# Nanobody variants against a bacterial four helix bundle protein

Target, four helix bundle protein: MTTNELKLRTKNFSILIINLVEKLPNSIAGKTIANQIIRSGTSVGANYRAVCRARSDREFISKMNIVLEEADETMFWLELIIDRKWFDINEVSNLLDEGNQLTAIFVSSLKTVNTRISNSKI

Starting nanobody, numbered sequentially along the chain: QVQLQESGGGLVQAGGSLRLSCTTSGFTFSSLIGSWFRQAPGEEREFVGRIYVYFNVTRYADSVKGRFTISRDNAKNTFYLQMNSLKTEDTAVYYCAANGKYEKDQYWGQGTQVTVSS

Co-folded model of the target and the binder:
Amino acid sequence: MTTNELKLRTKNFSILIINLVEKLPNSIAGKTIANQIIRSGTSVGANYRAVCRARSDREFISKMNIVLEEADETMFWLELIIDRKWFDINEVSNLLDEGNQLTAIFVSSLKTVNTRISNSKI
Amino acid sequence: QVQLQESGGGLVQAGGSLRLSCTTSGFTFSSLIGSWFRQAPGEEREFVGRIYVYFNVTRYADSVKGRFTISRDNAKNTFYLQMNSLKTEDTAVYYCAANGKYEKDQYWGQGTQVTVSS
């Protein structure tokens, strides 16, 4: 997967999160979770753009860890949304699939770069 | 050591039902992402459905929605494919696959034949 392809996927993920938030219930719990997931979910793509500007492996790791933290937080808010049964499971399955796939990509990318650093310390 | 083993395949008449099982080992099952795929002769492998065990959430291909159901049994480290209202078009080798939460590598079973006769 190219850097430009992942930029687009993380932007589209933000759009999916925004669409989800617009359907959350107009209750204290719904509004509170909406505020949290829209911030964390859109921050994934916003922070990934900073990863793309990284000039070293150490800068890449630092910025990608931020992306991973936002992705993991987003998945937590999504877990709460699912547990509240506010949506039919089919309505959220694509978002759930994409969130898990993006998070796996971030974890894998960090592992690759960490391995490269370890191998260069001879 | 990661292993997946399908069971429950066989011959069934159209309109009938079968339940496939995928028994897993070497995963943290409570966070497993379990999937079912199928492949008919001369065709590409086709997604059938997925379960996120952690969320207890399922997703299905349009071709099987309403007929197939995925479930799990955490005590047995097993997830299932319940196939109802079977059609001759459902004839294929069925594969289970799995990966851990946030893990990119997916592991595959050996496959089990399902044959739906008219």

All structures and binding outcomes here were computed, not measured.

## CDR3 and the target surface from D72 to A104

The CDR3 mutation E103->I, made in the starting nanobody, was expected to reduce affinity. E103 had only grazed target A104, and the candidate could not be placed reliably on the target, so contacts did not explain the loss.

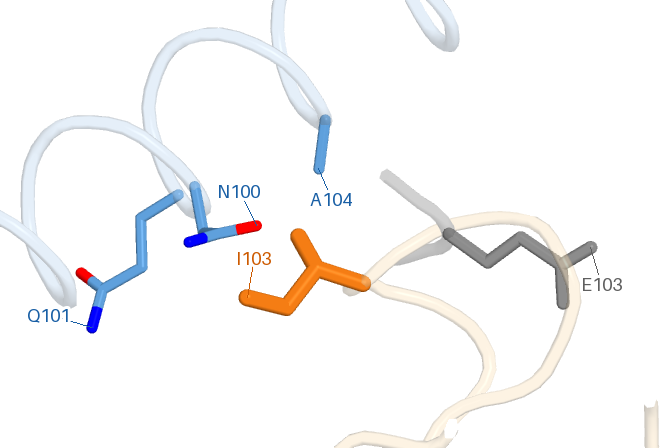
E103->I overlaid on the parent's pose near target N100, Q101 and A104, with the old side chain gray, the new one orange and target residues blue. Here and below, any dashes link polar atoms that lie close in one sampled model; the text goes by what most predictions agree on, which may be fewer bonds.

Predicted binding was weaker with Y102->F. The parent's tyrosine hydrogen-bonded to target D72 and lay against M75 and T103. Phenylalanine keeps the ring but lacks the hydroxyl, so losing the bond to D72 was a likely cause, although the candidate's binding geometry was uncertain.

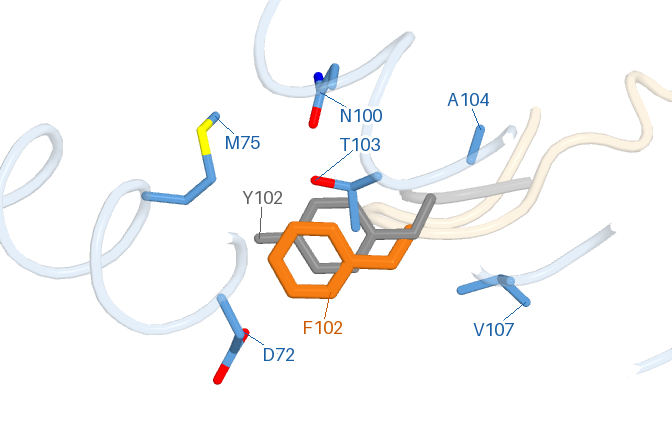
Y102->F among target D72, M75, N100 and T103.

Y102->H was predicted to be deleterious. No dependable complex emerged, but histidine, though aromatic and able to donate a hydrogen bond, may have been too short to reach target D72 while covering M75 and T103.

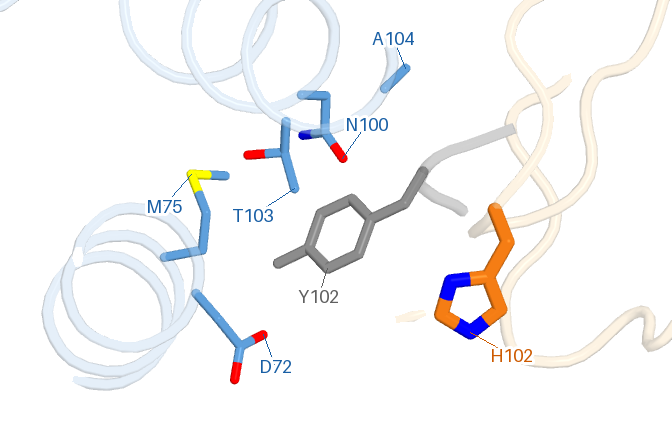
Y102->H on the parent's pose, beside target D72, M75 and T103.

The Y102->Q candidate was predicted to bind more weakly, and its placement was unresolved. Glutamine offers a polar tip on a flexible chain, probably a poor substitute for a flat ring against target M75 and T103.

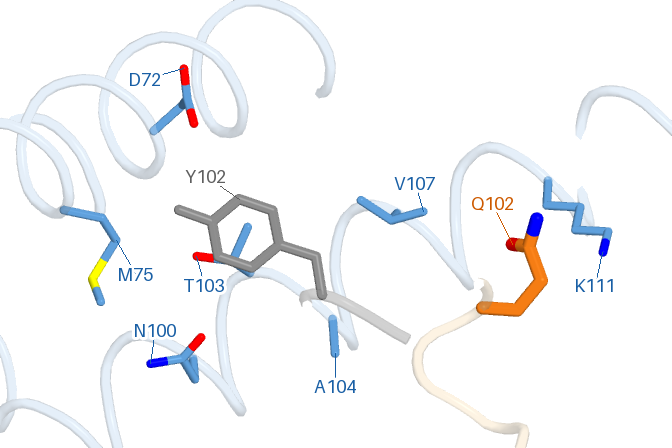
Y102->Q overlaid on the parent's pose, with target D72, M75, T103 and V107.

## CDR2 beside target L96 and D97

In CDR2, Y52->S was expected to lower affinity. Y52 had rested against target L96, D97 and N100 and hydrogen-bonded to D97. The candidate's own contacts were uncertain, but serine holds its hydroxyl close to the backbone and presumably supplied neither the reach nor the surface of tyrosine.

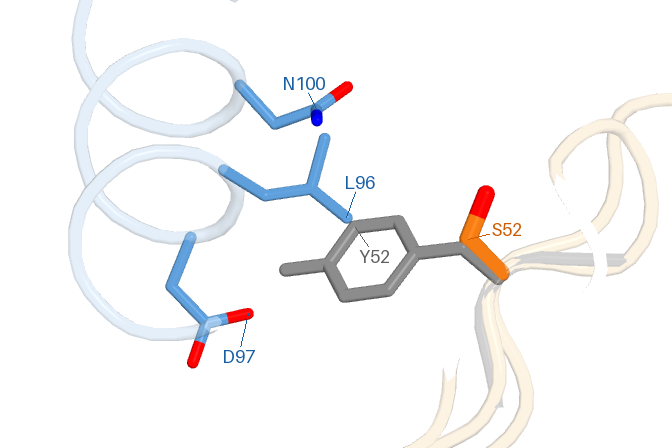
Y52->S on the parent's pose, facing target L96, D97 and N100.

## CDR3 positions 102 and 103

E103->K was predicted to be neutral, and the parent was retained. Lysine's contacts could not be assigned, but tolerance of a charge reversal suggested that the glutamate, with its slight contact to target A104, made no important use of its negative charge.

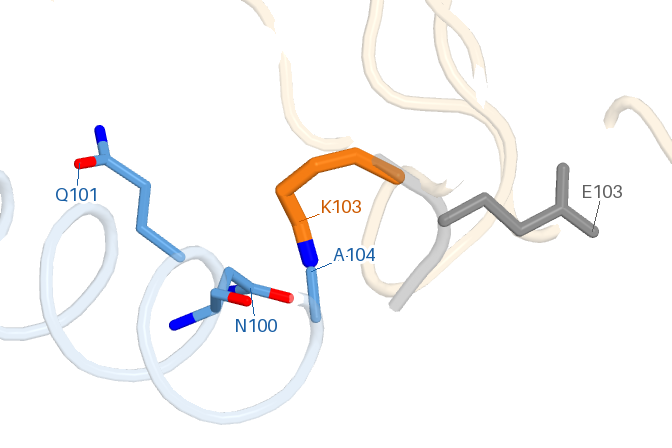
E103->K overlaid on the parent's pose near target N100, Q101 and A104.

With Y102->R, predicted binding weakened. Arginine could in principle pair with target D72, but no trustworthy model supported this. Taken together, the substitutions at 102 implied that the site favored both tyrosine's ring and its hydroxyl.

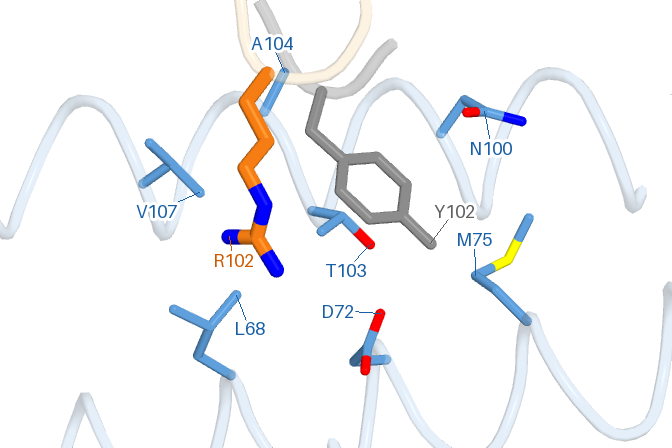
Y102->R on the parent's pose, surrounded by target L68, D72, M75 and T103.

## CDR2 along target I89 to D97

T58->A was expected to enhance affinity greatly, and this candidate became the parent. The CDR2 threonine had brushed target N90 and S93, while alanine made only marginal contact with I89. Such light contacts did not explain so large a gain. The smaller side chain may have let the loop settle differently against the helix.

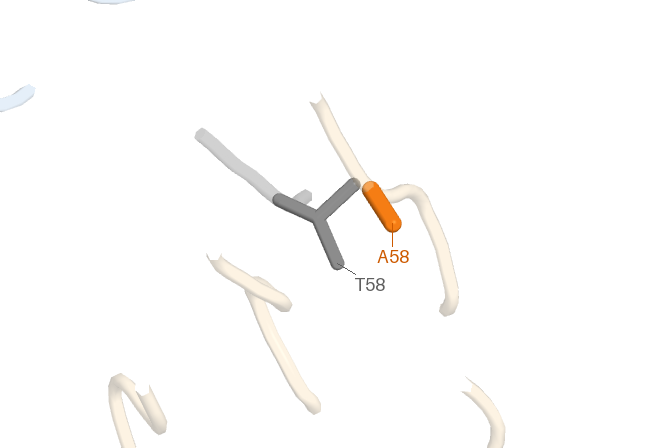
T58->A, with no target residue near enough to be drawn.

On the A58 parent, Y52->L made predicted binding much weaker. Here the tyrosine contacted target I89, L96 and D97 and still hydrogen-bonded to D97, whereas the candidate had no well-defined docking position. With the serine result, this suggested that neither a hydroxyl nor hydrophobic bulk alone could replace tyrosine.

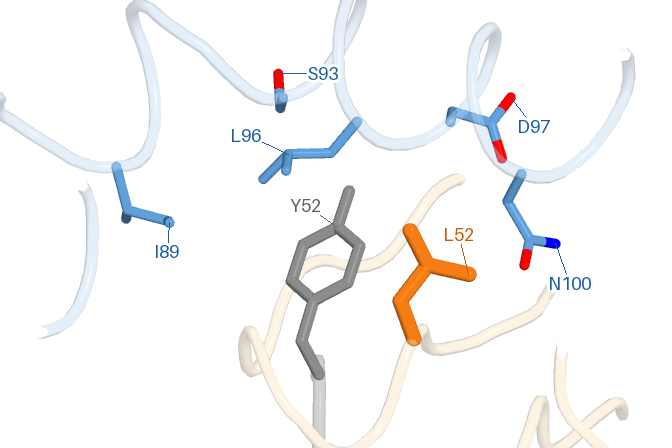
Y52->L beside target I89, S93, L96, D97 and N100.

## The target helix from D97 to S108

The K104->L candidate was predicted to bind more tightly and was carried forward with A58. In the parent, this CDR3 lysine only skimmed target A104, while leucine nestled against both A104 and I105. Matching a nonpolar side chain to this nonpolar patch apparently outweighed the loss of packing between binder R59 and target S93.

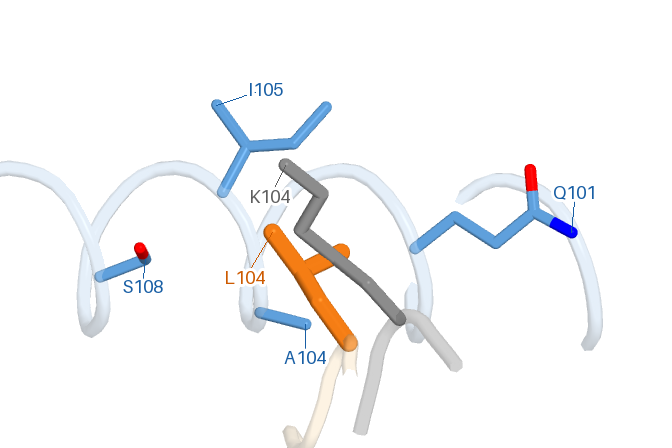
K104->L next to target Q101, A104, I105 and S108.

R50->Y, in CDR2, was predicted to be strongly deleterious. R50 formed a salt bridge with target D97, which an uncharged tyrosine cannot reproduce. That was the likeliest cause, though the candidate's orientation on the target remained unclear.

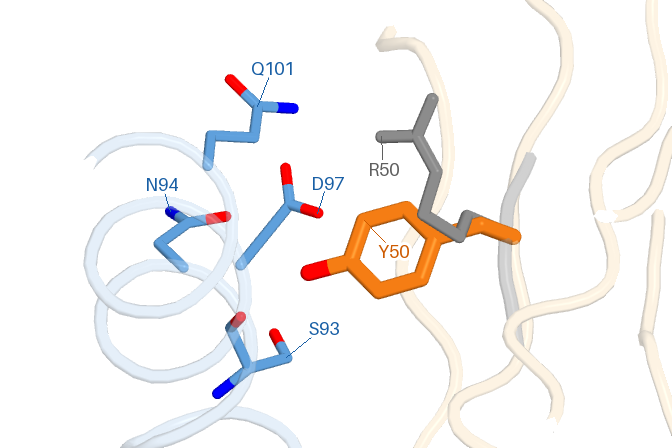
R50->Y overlaid on the parent's pose, with target S93, N94, D97 and Q101.

Predicted affinity fell sharply with E103->W. Where glutamate had scarcely met target A104, tryptophan pressed against N100 and A104. However, binder Y102 lost its backbone hydrogen bond to target N100, and binder L104 lost its packing against target A104 and I105. The large ring seemed to gain contact at its neighbors' expense. Alongside the isoleucine and lysine results, this pointed to a preference for a flexible, hydrophilic residue at 103.

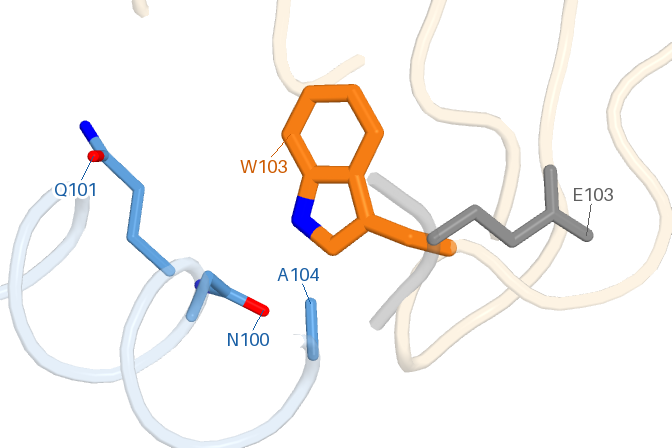
E103->W near target N100, Q101 and A104.

## CDR2 across target E79 to D97

F55->L strengthened predicted binding and joined A58 and L104 in the parent. Phenylalanine had contacted target E79, I82 and L96, and leucine kept only E79. Elsewhere, binder R59 gained packing against target I89 and S93 and a hydrogen bond to S93. Binder Y52 lost its packing with target N100, as did binder V57 with target S93 and L96. The smaller residue may have let CDR2 shift in a way that favored R59, so the benefit appeared indirect.

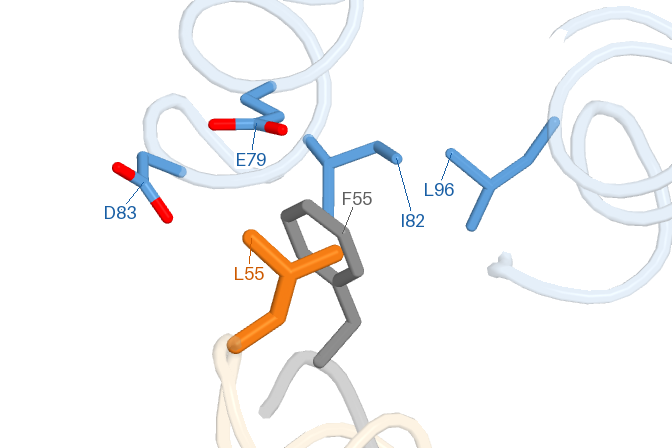
F55->L among target E79, I82, D83 and L96.

R59->T was expected to reduce affinity and was not kept. Threonine lay against target I89, N90 and S93, but lacked arginine's hydrogen bond to S93 and salt bridge to D97. Packing by a short, neutral side chain apparently could not compensate for those polar interactions.

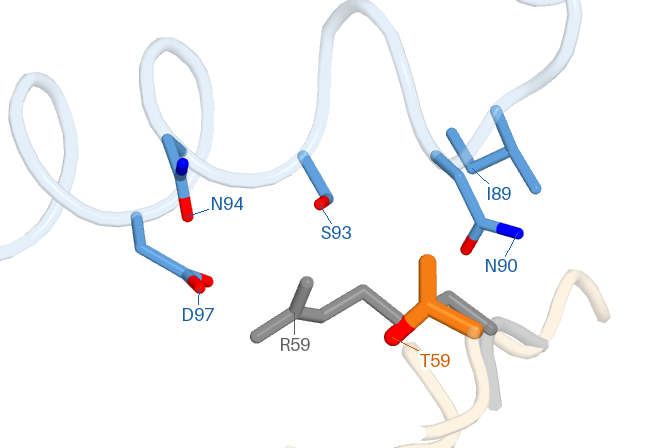
R59->T alongside target I89, N90, S93 and D97.

## CDR1 and CDR3 around target E79 and N100

K101->R left predicted binding about the same, so the parent kept its CDR3 lysine. Both residues formed a salt bridge with target E79, suggesting that either form of positive charge suited the site.

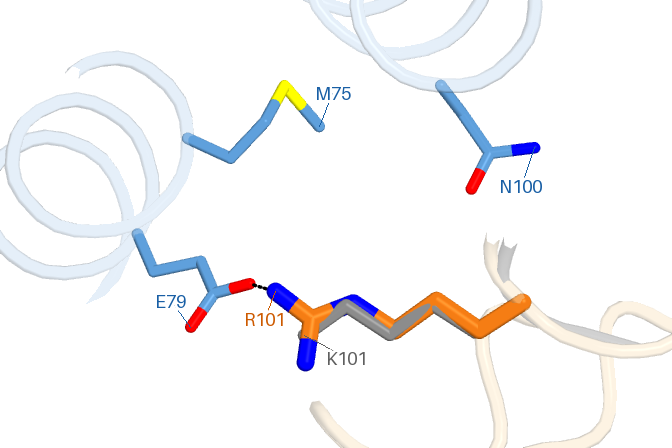
K101->R with target M75, E79 and N100.

The CDR1 candidate I33->L was predicted to bind more weakly. Isoleucine made glancing contact with target N100, and leucine did so with D97 and N100, which left the outcome unexplained. Moving the side chain's branch point may have disturbed nearby binder residues. I33 was retained.

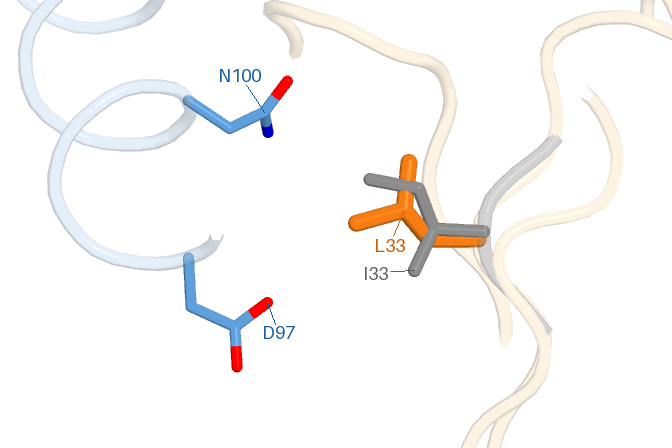
I33->L near target D97 and N100.

N99->E, in CDR3, was predicted to be neutral and was not adopted. Asparagine lay just within reach of target N100, while glutamate made no consistent target contact. Binder L55 gained packing against target I82, with no evident net benefit.

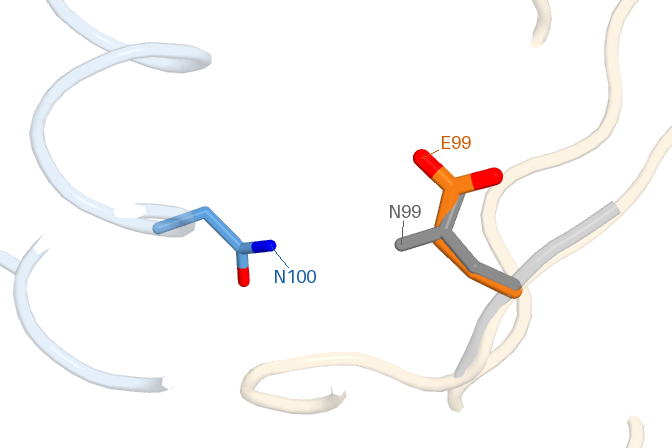
N99->E beside target N100.

## The whole interface

The best design combined T58->A, K104->L and F55->L. It was predicted to bind far more tightly than the starting nanobody, with a confidently modelled interface.

Final nanobody: QVQLQESGGGLVQAGGSLRLSCTTSGFTFSSLIGSWFRQAPGEEREFVGRIYVYLNVARYADSVKGRFTISRDNAKNTFYLQMNSLKTEDTAVYYCAANGKYELDQYWGQGTQVTVSS

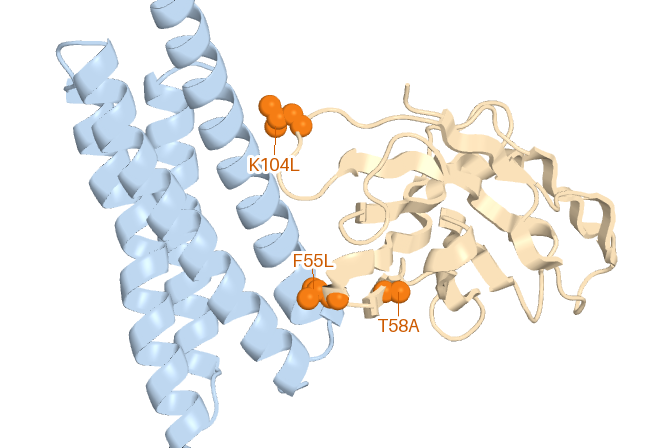
The final complex, with the target pale blue, the binder pale orange and the side chains from T58->A, K104->L and F55->L as orange spheres.

The predictions favored a binder that met the target's acidic residues with positive charges and tyrosine hydroxyls. In CDR2, R50 and R59 formed salt bridges with target D97, while Y52 hydrogen-bonded to it and covered target L96. In CDR3, Y102 bonded to target D72 and lay against M75, N100 and T103, and either lysine or arginine at binder position 101 paired with target E79.

Around these anchors, the models preferred modest nonpolar side chains: leucine at 104 against target A104 and I105, leucine over phenylalanine at 55, alanine over threonine at 58, and isoleucine over leucine at 33. They argued against replacing Y52 or Y102, removing the charge at 50 or 59, or putting a bulky hydrophobic residue at 103, where added contact could come at the cost of neighboring interactions.